Designing a minibinder against GrpE from Rhodospirillales

The target was GrpE from Rhodospirillales, the nucleotide exchange factor of the chaperone DnaK. The site was a long, mostly helical surface, rich in charged residues at one end and more hydrophobic toward the other.

Target sequence, possibly a single domain: MSEQTAAAPDAAPPQEDLTPEQALHAANERVAALEAELAEMKERWMRAEAENANVRNRARKDIDDTRQYAVQKFATDVVETAENLKRGIDSLPPASDDQPAIVSKIREGLDSMERSFVGTLERNGIKRTDPVGQPFDPNLHQAMQEQETETHAPGTVLQAWSQAWTLNGRLLRPAMVVVAKAPAAELTGPAKG

Starting binder, 82 residues with two helices: SDDSDIKSFFLFFLLFVLFQLFKILKDPEEELEEVLEEFDSEDDEEIEEEAEEEVEDLQKPIKIAKQLASQTTSQIKKFLNQ

Predicted structure:
């Protein structure tokens, strides 16, 4: 039955020598001390709870930051490797009729590998984009030079010194491009509308 | 001969590419090890779950780098057999 015992304080001092007024005063002092102790423990508990929340929030942010850094670092490094592969392929002598068969086989093997390499990256969200013939886009391109031309509209990309790379749509590396510019003779004449 | 020099140059070039891929693999593997140590020491279920998500995200770069290394190794073997 009852979880409650009738024996309230079993460690009470020998207060039987006290007057009723003295026992009441001692009990009131003990209640006040216990209430102060409870308030102090409540403050310690609330402070510890707040600190636990701060530690949890910091740990969550650190995990998110580590994940984002690792993915972007990987993508940057593998793009540099892909660019090195392309530069190595581009260092082959131009095709000629008197090239040895081994050079032709090397060229074919490296071209096949480069396609597989870039294809693997593309399937995983790391895409290469050729800017030539497109309008200059400051979100994807970096203009290295402007070239006067009559054959293309001003602001058209004439050639690329490197290509643009993105990770899931986010720019990793801008294309380095040459952009079309109006010929100087048109700049000295009446403005074109 | 000139043919032997060209073959040797591009074999060395592919070994360099393979070395770069191994370097790329090393960083995610080290981060994975650090996350696993943190996971073993954590009592908080919410932080433990977020650490498991990081493990999964690090495994994808490792898989891609191993695929690229396998492609490079295959081409090196083809050059050695010619």
């Amino acid at each position: 039955m009852s979880e409650q015992t009738a024996a309230a304080p079993d460690a009470a001092p020998p207060q039987e020598d006290l007057t009723p007024e003295q026992a009441l005063h001692a009990a009131n002092e003990r209640v006040a001390a216990l209430e102060a102790e409870l308030a102090e423990m409540k403050e310690r508990w609330m402070r510890a709870e707040a600190e636990n929340a701060n530690v949890r929030n910091r740990a969550r942010k650190d995990i998110d930051d580590t994940r984002q850094y690792a993915v972007q670092k990987f993508a940057t490094d593998v793009v540099e490797t892909a660019e090195n592969l392309k530069r190595g392929i581009d260092s082959l002598p131009p095709a000629s009729d008197d090239q040895p068969a081994i050079v032709s086989k090397i060229r074919e093997g490296l071209d096949s590998m480069e396609r597989s390499f870039v294809g693997t990256l593309e399937r995983n969200g790391i895409k290469r984009t050729d800017p030539v013939g497109q309008p200059f886009d400051p979100n994807l391109h970096q203009a290295m030079q402007e070239q006067e031309t009559e054959t293309h509209a001003p602001g058209t990309v004439l050639q690329a010194w490197s290509q643009a790379w993105t990770l899931n749509g986010r720019l990793l590396r801008p294309a380095m491009v040459v952009v079309a510019k109006a010929p100087a003779a048109e700049l000295t004449g009446p403005a074109k509308g | 001969s000139d043919d032997s020099d060209i073959k040797s140059f591009f074999l060395f070039f592919l070994l360099f590419v393979l070395f770069q891929l191994f370097k790329i693999l090393k960083d995610p593997e080290e981060e994975l090890e650090e996350v696993l140590e943190e996971f073993d020491s954590e009592d908080d279920e919410e932080i433990e779950e977020e650490a498991e998500e990081e493990v999964e995200d690090l495994q994808k770069p490792i898989k891609i780098a191993k695929q690229l290394a396998s492609q490079t190794t295959s081409q090196i073997k083809k050059f050695l057999n010619q």

All structures and outcomes here came from computational prediction and assessment of the interface, not from measurement. Each step mutated the parent, meaning the best binder design up to that point.

Step 1 combined p.Ala65Gln and p.Leu68Asp, and predicted affinity fell sharply. The variant could not be placed reliably on the target. In the parent, Leu68 had rested against target Phe117 and Thr120, while Ala65 only grazed target Phe74. Burying a carboxylate beside an aromatic ring was probably costly, though the larger glutamine may also have contributed.

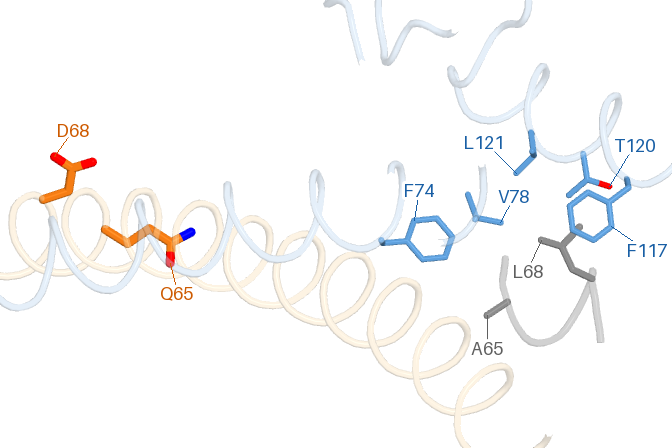
Mutations p.Leu68Asp and p.Ala65Gln are overlaid on the parent's pose, with old side chains gray, new ones orange, and target Phe74, Phe117, Thr120 and their neighbors blue. The close-ups each come from a single predicted structure, whose polar contacts are dashed; the discussion ignores those that don't recur across predictions.

Step 2 paired p.Glu53Arg with p.Ala65Ser and was favored by the calculation. Binder position 53 gave up a salt bridge to target Arg67 and found no lasting partner, while Ser65 brushed target Phe74 as alanine had. Elsewhere, binder Glu31 came against target Thr66. These contacts did not clearly explain the gain. Both mutations were carried forward.

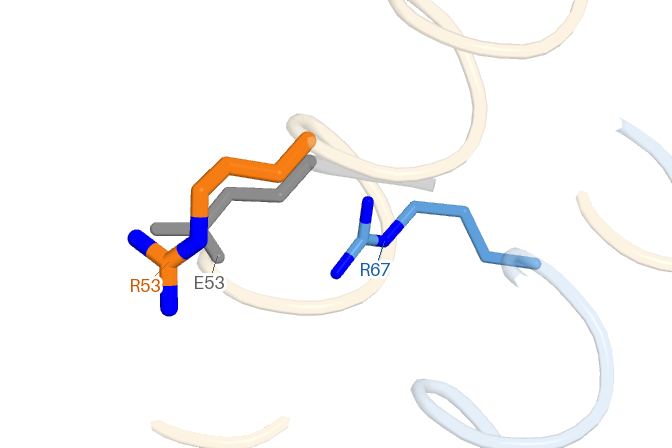
Mutation p.Glu53Arg is shown beside target Arg67.

With p.Glu54Asp and p.Gln67Met in step 3, predicted affinity stayed about level. The shorter Asp54 formed a salt bridge with target Arg67, but left target Ile63 and sat near the like charge of target Asp64. Met67 settled against target Thr120, and binder Asp57 lost its packing with target Arg67. Gains and losses may have cancelled, and the parent was kept.

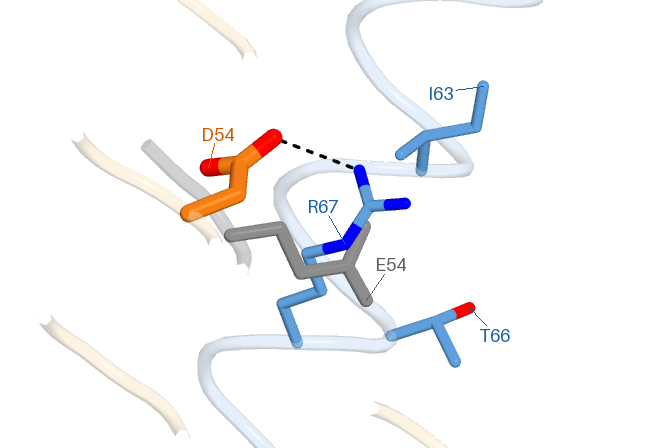
Mutation p.Glu54Asp is shown with target Ile63, Thr66 and Arg67.

Step 4, p.Pro61Ile, was expected to give a much weaker binder. The proline had lain against target Phe74, and no dependable bound arrangement emerged with isoleucine. A bulky, beta-branched side chain may not have fitted there, even with a hydrophobic partner available.

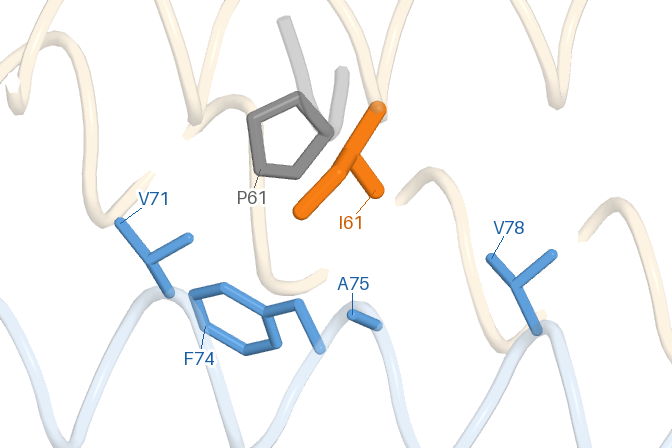
Mutation p.Pro61Ile is shown with target Val71, Phe74, Ala75 and Val78.

Step 5 introduced p.Glu54Leu, and predicted affinity rose substantially. Leucine kept the contacts with target Ile63 and Arg67 and added target Thr66, while binder Phe39 also reached target Ile63. Despite its charged surroundings, this patch apparently suited a nonpolar side chain, since isoleucine, the threonine methyl and the arginine stem all offer hydrocarbon surface. This variant became the parent.

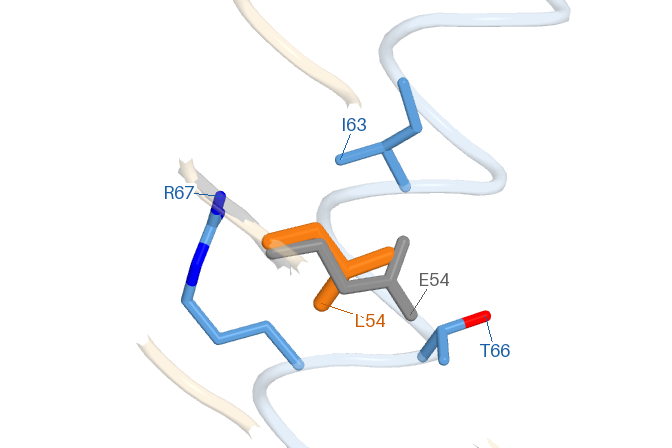
Mutation p.Glu54Leu is shown with target Ile63, Thr66 and Arg67.

In step 6, p.Gln20Lys and p.Phe79Leu together were expected to hurt. Lys20 lost the hydrogen bond that glutamine had made to target Asn84. Leu79 met target Lys105 and Gly109, whereas the aromatic ring had covered the more hydrophobic Ile106 and Leu110. Other contacts shifted on both binder helices. Either mutation could have been responsible, and neither was kept.

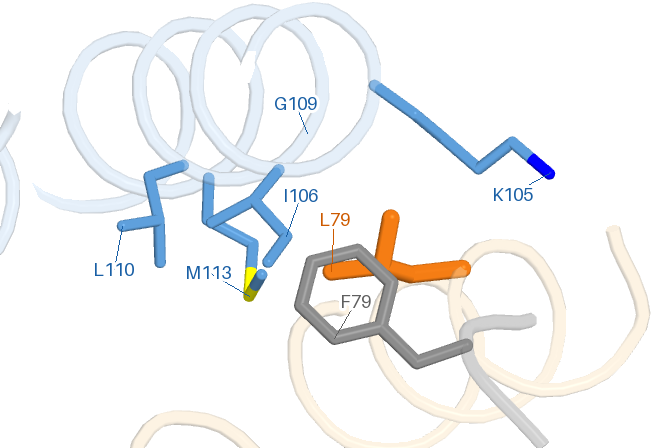
Mutation p.Phe79Leu is shown with target Lys105, Ile106, Gly109 and Leu110.

Step 7 made p.Pro61Asn and p.Thr72Val, giving what was expected to be a stronger binder. Asn61 stayed against target Phe74, and Val72 reached target Phe117 as well as Met113. Binder Asp57 and Leu68 gained contacts with target Val71 and Val78, respectively. Valine's methyl in place of a hydroxyl plausibly suited the nonpolar surface, and removing proline may have relaxed the helix, but the effects were not separated. Both mutations joined the parent.

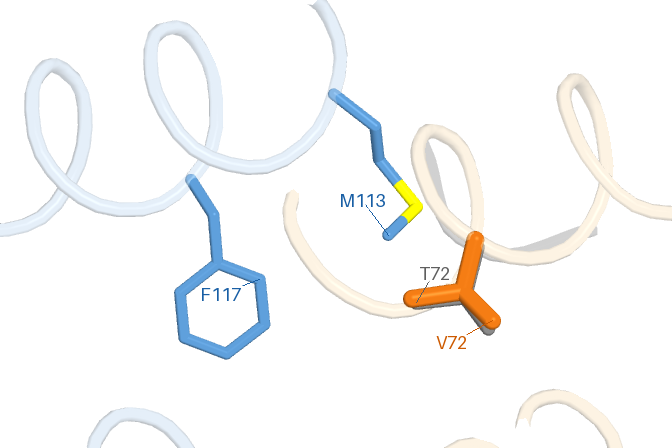
Mutation p.Thr72Val is shown beside target Met113 and Phe117.

Step 8, p.Phe10Ala with p.Gln71Arg, was strongly disfavored by the calculation. Binder Phe10 had spanned target Leu92, Ile106 and Leu110, of which alanine reached only Leu110. Binder Gln71 had hydrogen bonded to target Thr120 and the backbone of target Ser116 and Phe117, whereas arginine bonded only to Ser116. Lost hydrophobic cover and lost polar contacts were both plausible causes, and the pair was dropped.

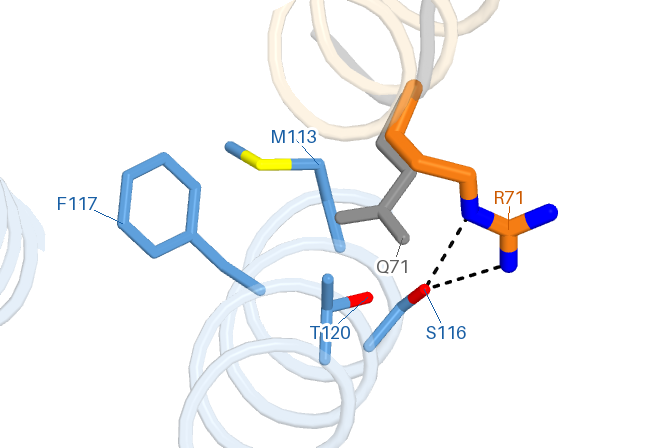
Mutation p.Gln71Arg is shown with target Met113, Ser116, Phe117 and Thr120.

After p.Leu21Phe and p.Leu54Gln in step 9, predicted affinity fell steeply. Phe21 touched target Thr81 and Phe117, as leucine had. Gln54 lost target Thr66, and binder Phe39 left target Ile63, undoing the contacts gained in step 5. That was consistent with a preference for leucine at position 54, although the larger ring at 21 may also have crowded the interface. The parent stood.

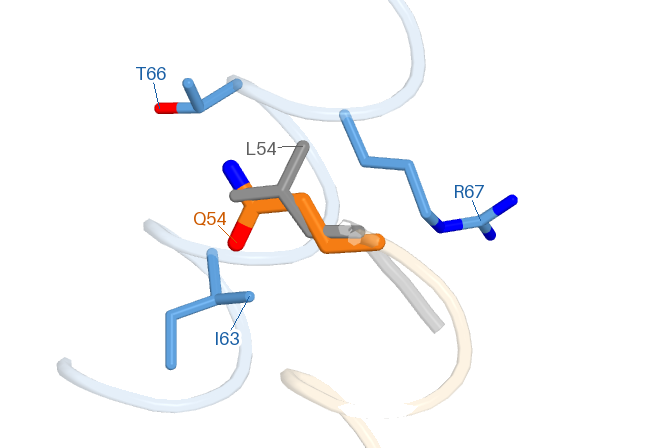
Mutation p.Leu54Gln is shown with target Ile63, Thr66 and Arg67.

Step 10 tried p.Val55Ile and p.Ser65Ala, which the calculation treated as roughly neutral. Neither side chain at binder position 55 made a persistent target contact, and alanine lay against target Phe74 just as serine did. The serine hydroxyl therefore seemed dispensable, though the parent was retained.

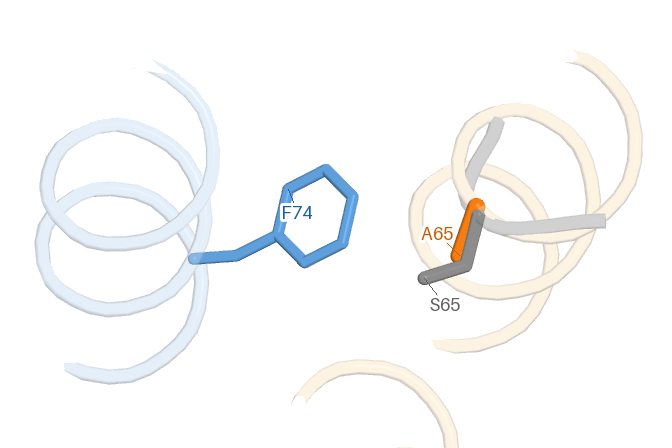
Mutation p.Ser65Ala is shown beside target Phe74.

In step 11, p.Leu21Ser and p.Ile47Met were expected to hurt considerably. The small, polar Ser21 scarcely reached target Thr81 and Phe117, and Met47 kept target Ala59 but lost Arg56. Binder Leu14 and Leu54 also slipped from target Leu110 and Thr66, respectively. Looser packing in both regions probably accounted for the result, and the variant was set aside.

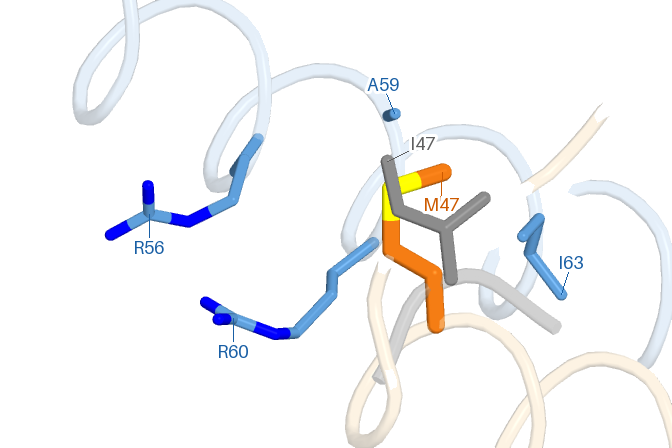
Mutation p.Ile47Met is shown with target Arg56, Ala59, Arg60 and Ile63.

Step 12 tested p.Phe13Tyr, and predicted affinity hardly moved. The ring remained on target Leu85 and Gly88, and tyrosine added hydrogen bonds to the backbone of target Asn84 and Gly88. Those bonds may only have repaid the cost of taking a hydroxyl out of water. The parent kept phenylalanine.

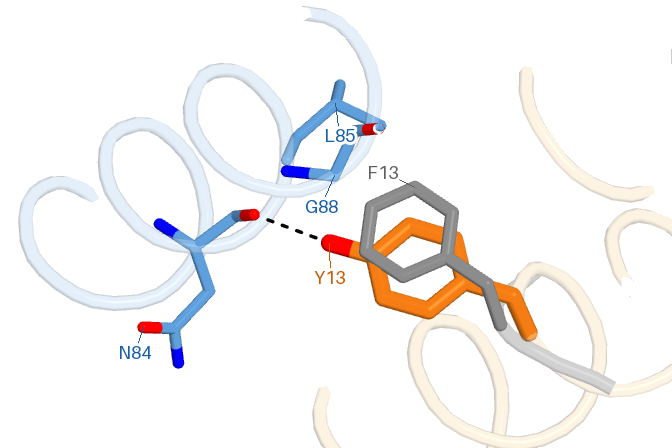
Mutation p.Phe13Tyr is shown with target Asn84, Leu85 and Gly88.

Step 13 combined p.Phe13Tyr with p.Leu58His and was disfavored by the calculation. Tyr13 behaved as before, while His58 lost leucine's glancing contact with target Ala70. The salt bridge from binder Asp27 to target Lys73 disappeared, as did the contact of binder Ile47 with target Arg56. Because tyrosine alone had been neutral, histidine was the likelier cause, perhaps by disturbing how the binder's helices sat together. Neither mutation was adopted.

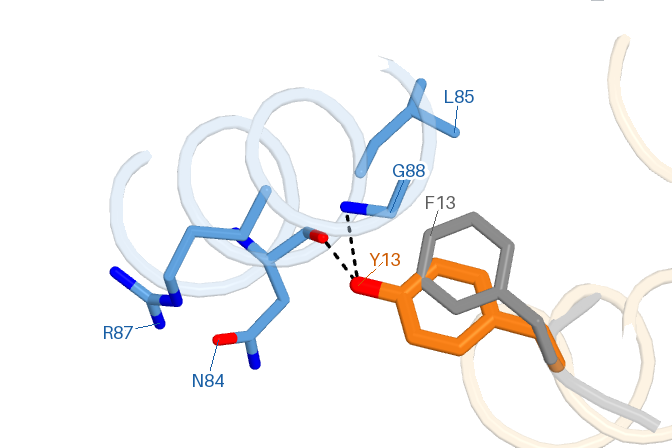
Mutation p.Phe13Tyr is shown with target Asn84, Leu85, Arg87 and Gly88.

Step 14 brought in p.Leu21Pro and p.Gln67Met, and the result was expected to be a far weaker binder. Pro21 lost touch with target Thr81 and Phe117, and along the same binder helix Phe10, Leu14 and Phe39 each lost packing. Met67 met target Thr120, as in the neutral step 3. Proline, which lacks the backbone hydrogen bond donor that a helix uses, was thus the main suspect. The parent was unchanged.

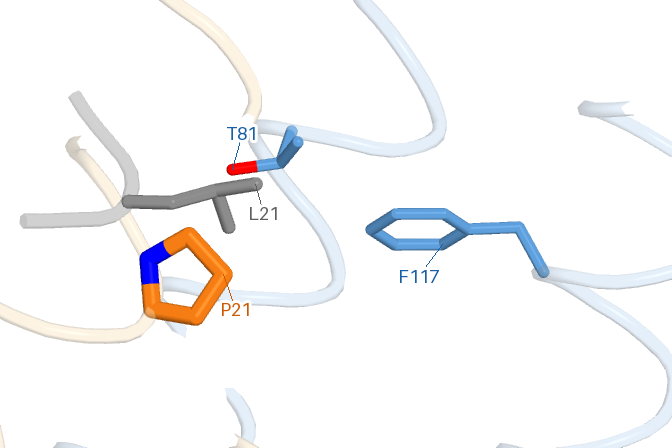
Mutation p.Leu21Pro is shown beside target Thr81 and Phe117.

With p.Asp3Ser and p.Leu14Lys in step 15, predicted affinity fell a long way. The modelling found no trustworthy placement for the variant. In the parent, Asp3 had touched target Ile102, and Leu14 had nestled against target Leu110 and Met113. A charge in that nonpolar patch was the more obvious liability, though it was not tested alone. Both mutations were discarded.

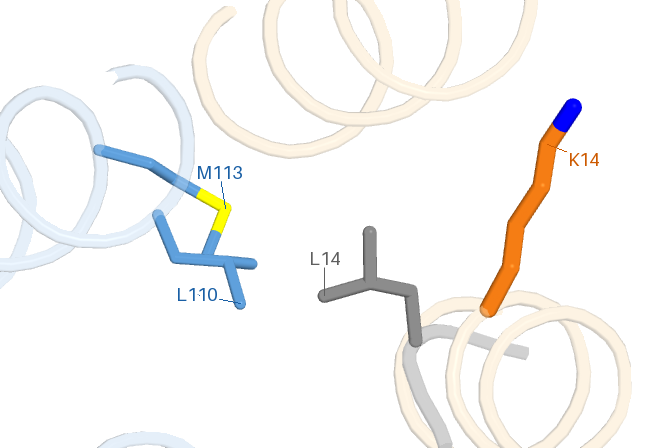
Mutation p.Leu14Lys is overlaid on the parent's pose beside target Leu110 and Met113.

Step 16, p.Phe13Tyr with p.Phe39Tyr, was expected to make little difference. Tyr13 hydrogen bonded to the backbone of target Asn84, Leu85 and Gly88, and Tyr39 kept the contact with target Ile63. The rings seemed to do the useful work at both positions, and the parent remained in place.

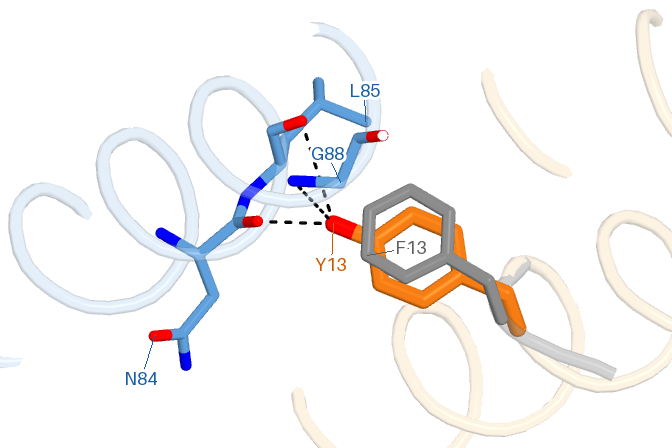
Mutation p.Phe13Tyr is shown against target Asn84, Leu85 and Gly88.

The best design overall came from step 7 and carried p.Glu53Arg, p.Glu54Leu, p.Pro61Asn, p.Ala65Ser and p.Thr72Val. It was expected to be a much stronger binder than the starting design, and its interface was predicted with confidence.

Final binder: SDDSDIKSFFLFFLLFVLFQLFKILKDPEEELEEVLEEFDSEDDEEIEEEAERLVEDLQKNIKISKQLASQVTSQIKKFLNQ

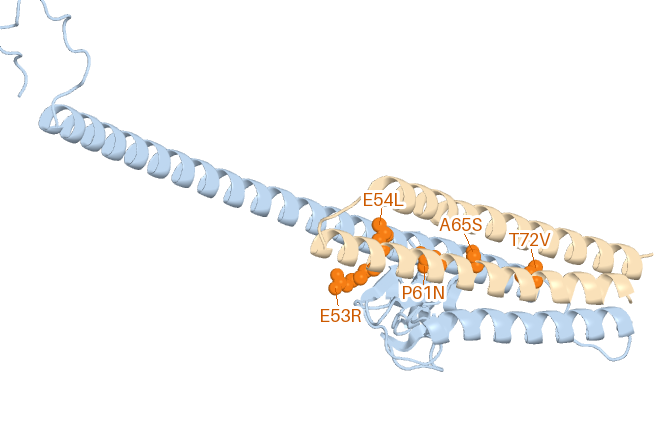
The whole final complex is shown with the target pale blue, the binder pale orange and the side chains that differ from the start as orange spheres.

The predictions favored a long, largely hydrophobic binder face. On the first helix, Phe10 and Leu14 covered the region around target Leu110, Phe or Tyr at 13 lay over target Leu85 and Gly88, and Leu21 met target Thr81 and Phe117. On the second, Leu68, Val72 and Phe79 continued the nonpolar surface from target Phe117 to Ile106. The clearest single gain was leucine at binder position 54, against target Ile63, Thr66 and Arg67. Beside target Phe74, compact residues were accepted: Asn or Pro at binder position 61, and Ser or Ala at 65.

The favored design also kept hydrogen bonds from binder Gln20 and Gln71, and salt bridges from acidic binder residues to target Arg56, Arg60, Arg67 and Lys73, though their individual worth was not isolated. The calculations argued against isoleucine at binder position 61. With less certainty, because the mutations came in pairs, they also argued against charge at 14, 20, 68 or 71, smaller side chains at 10 or 79, histidine at 58, and replacing Leu21 or Leu54. Extra polar contacts brought no clear predicted benefit, whereas well-fitted nonpolar packing did.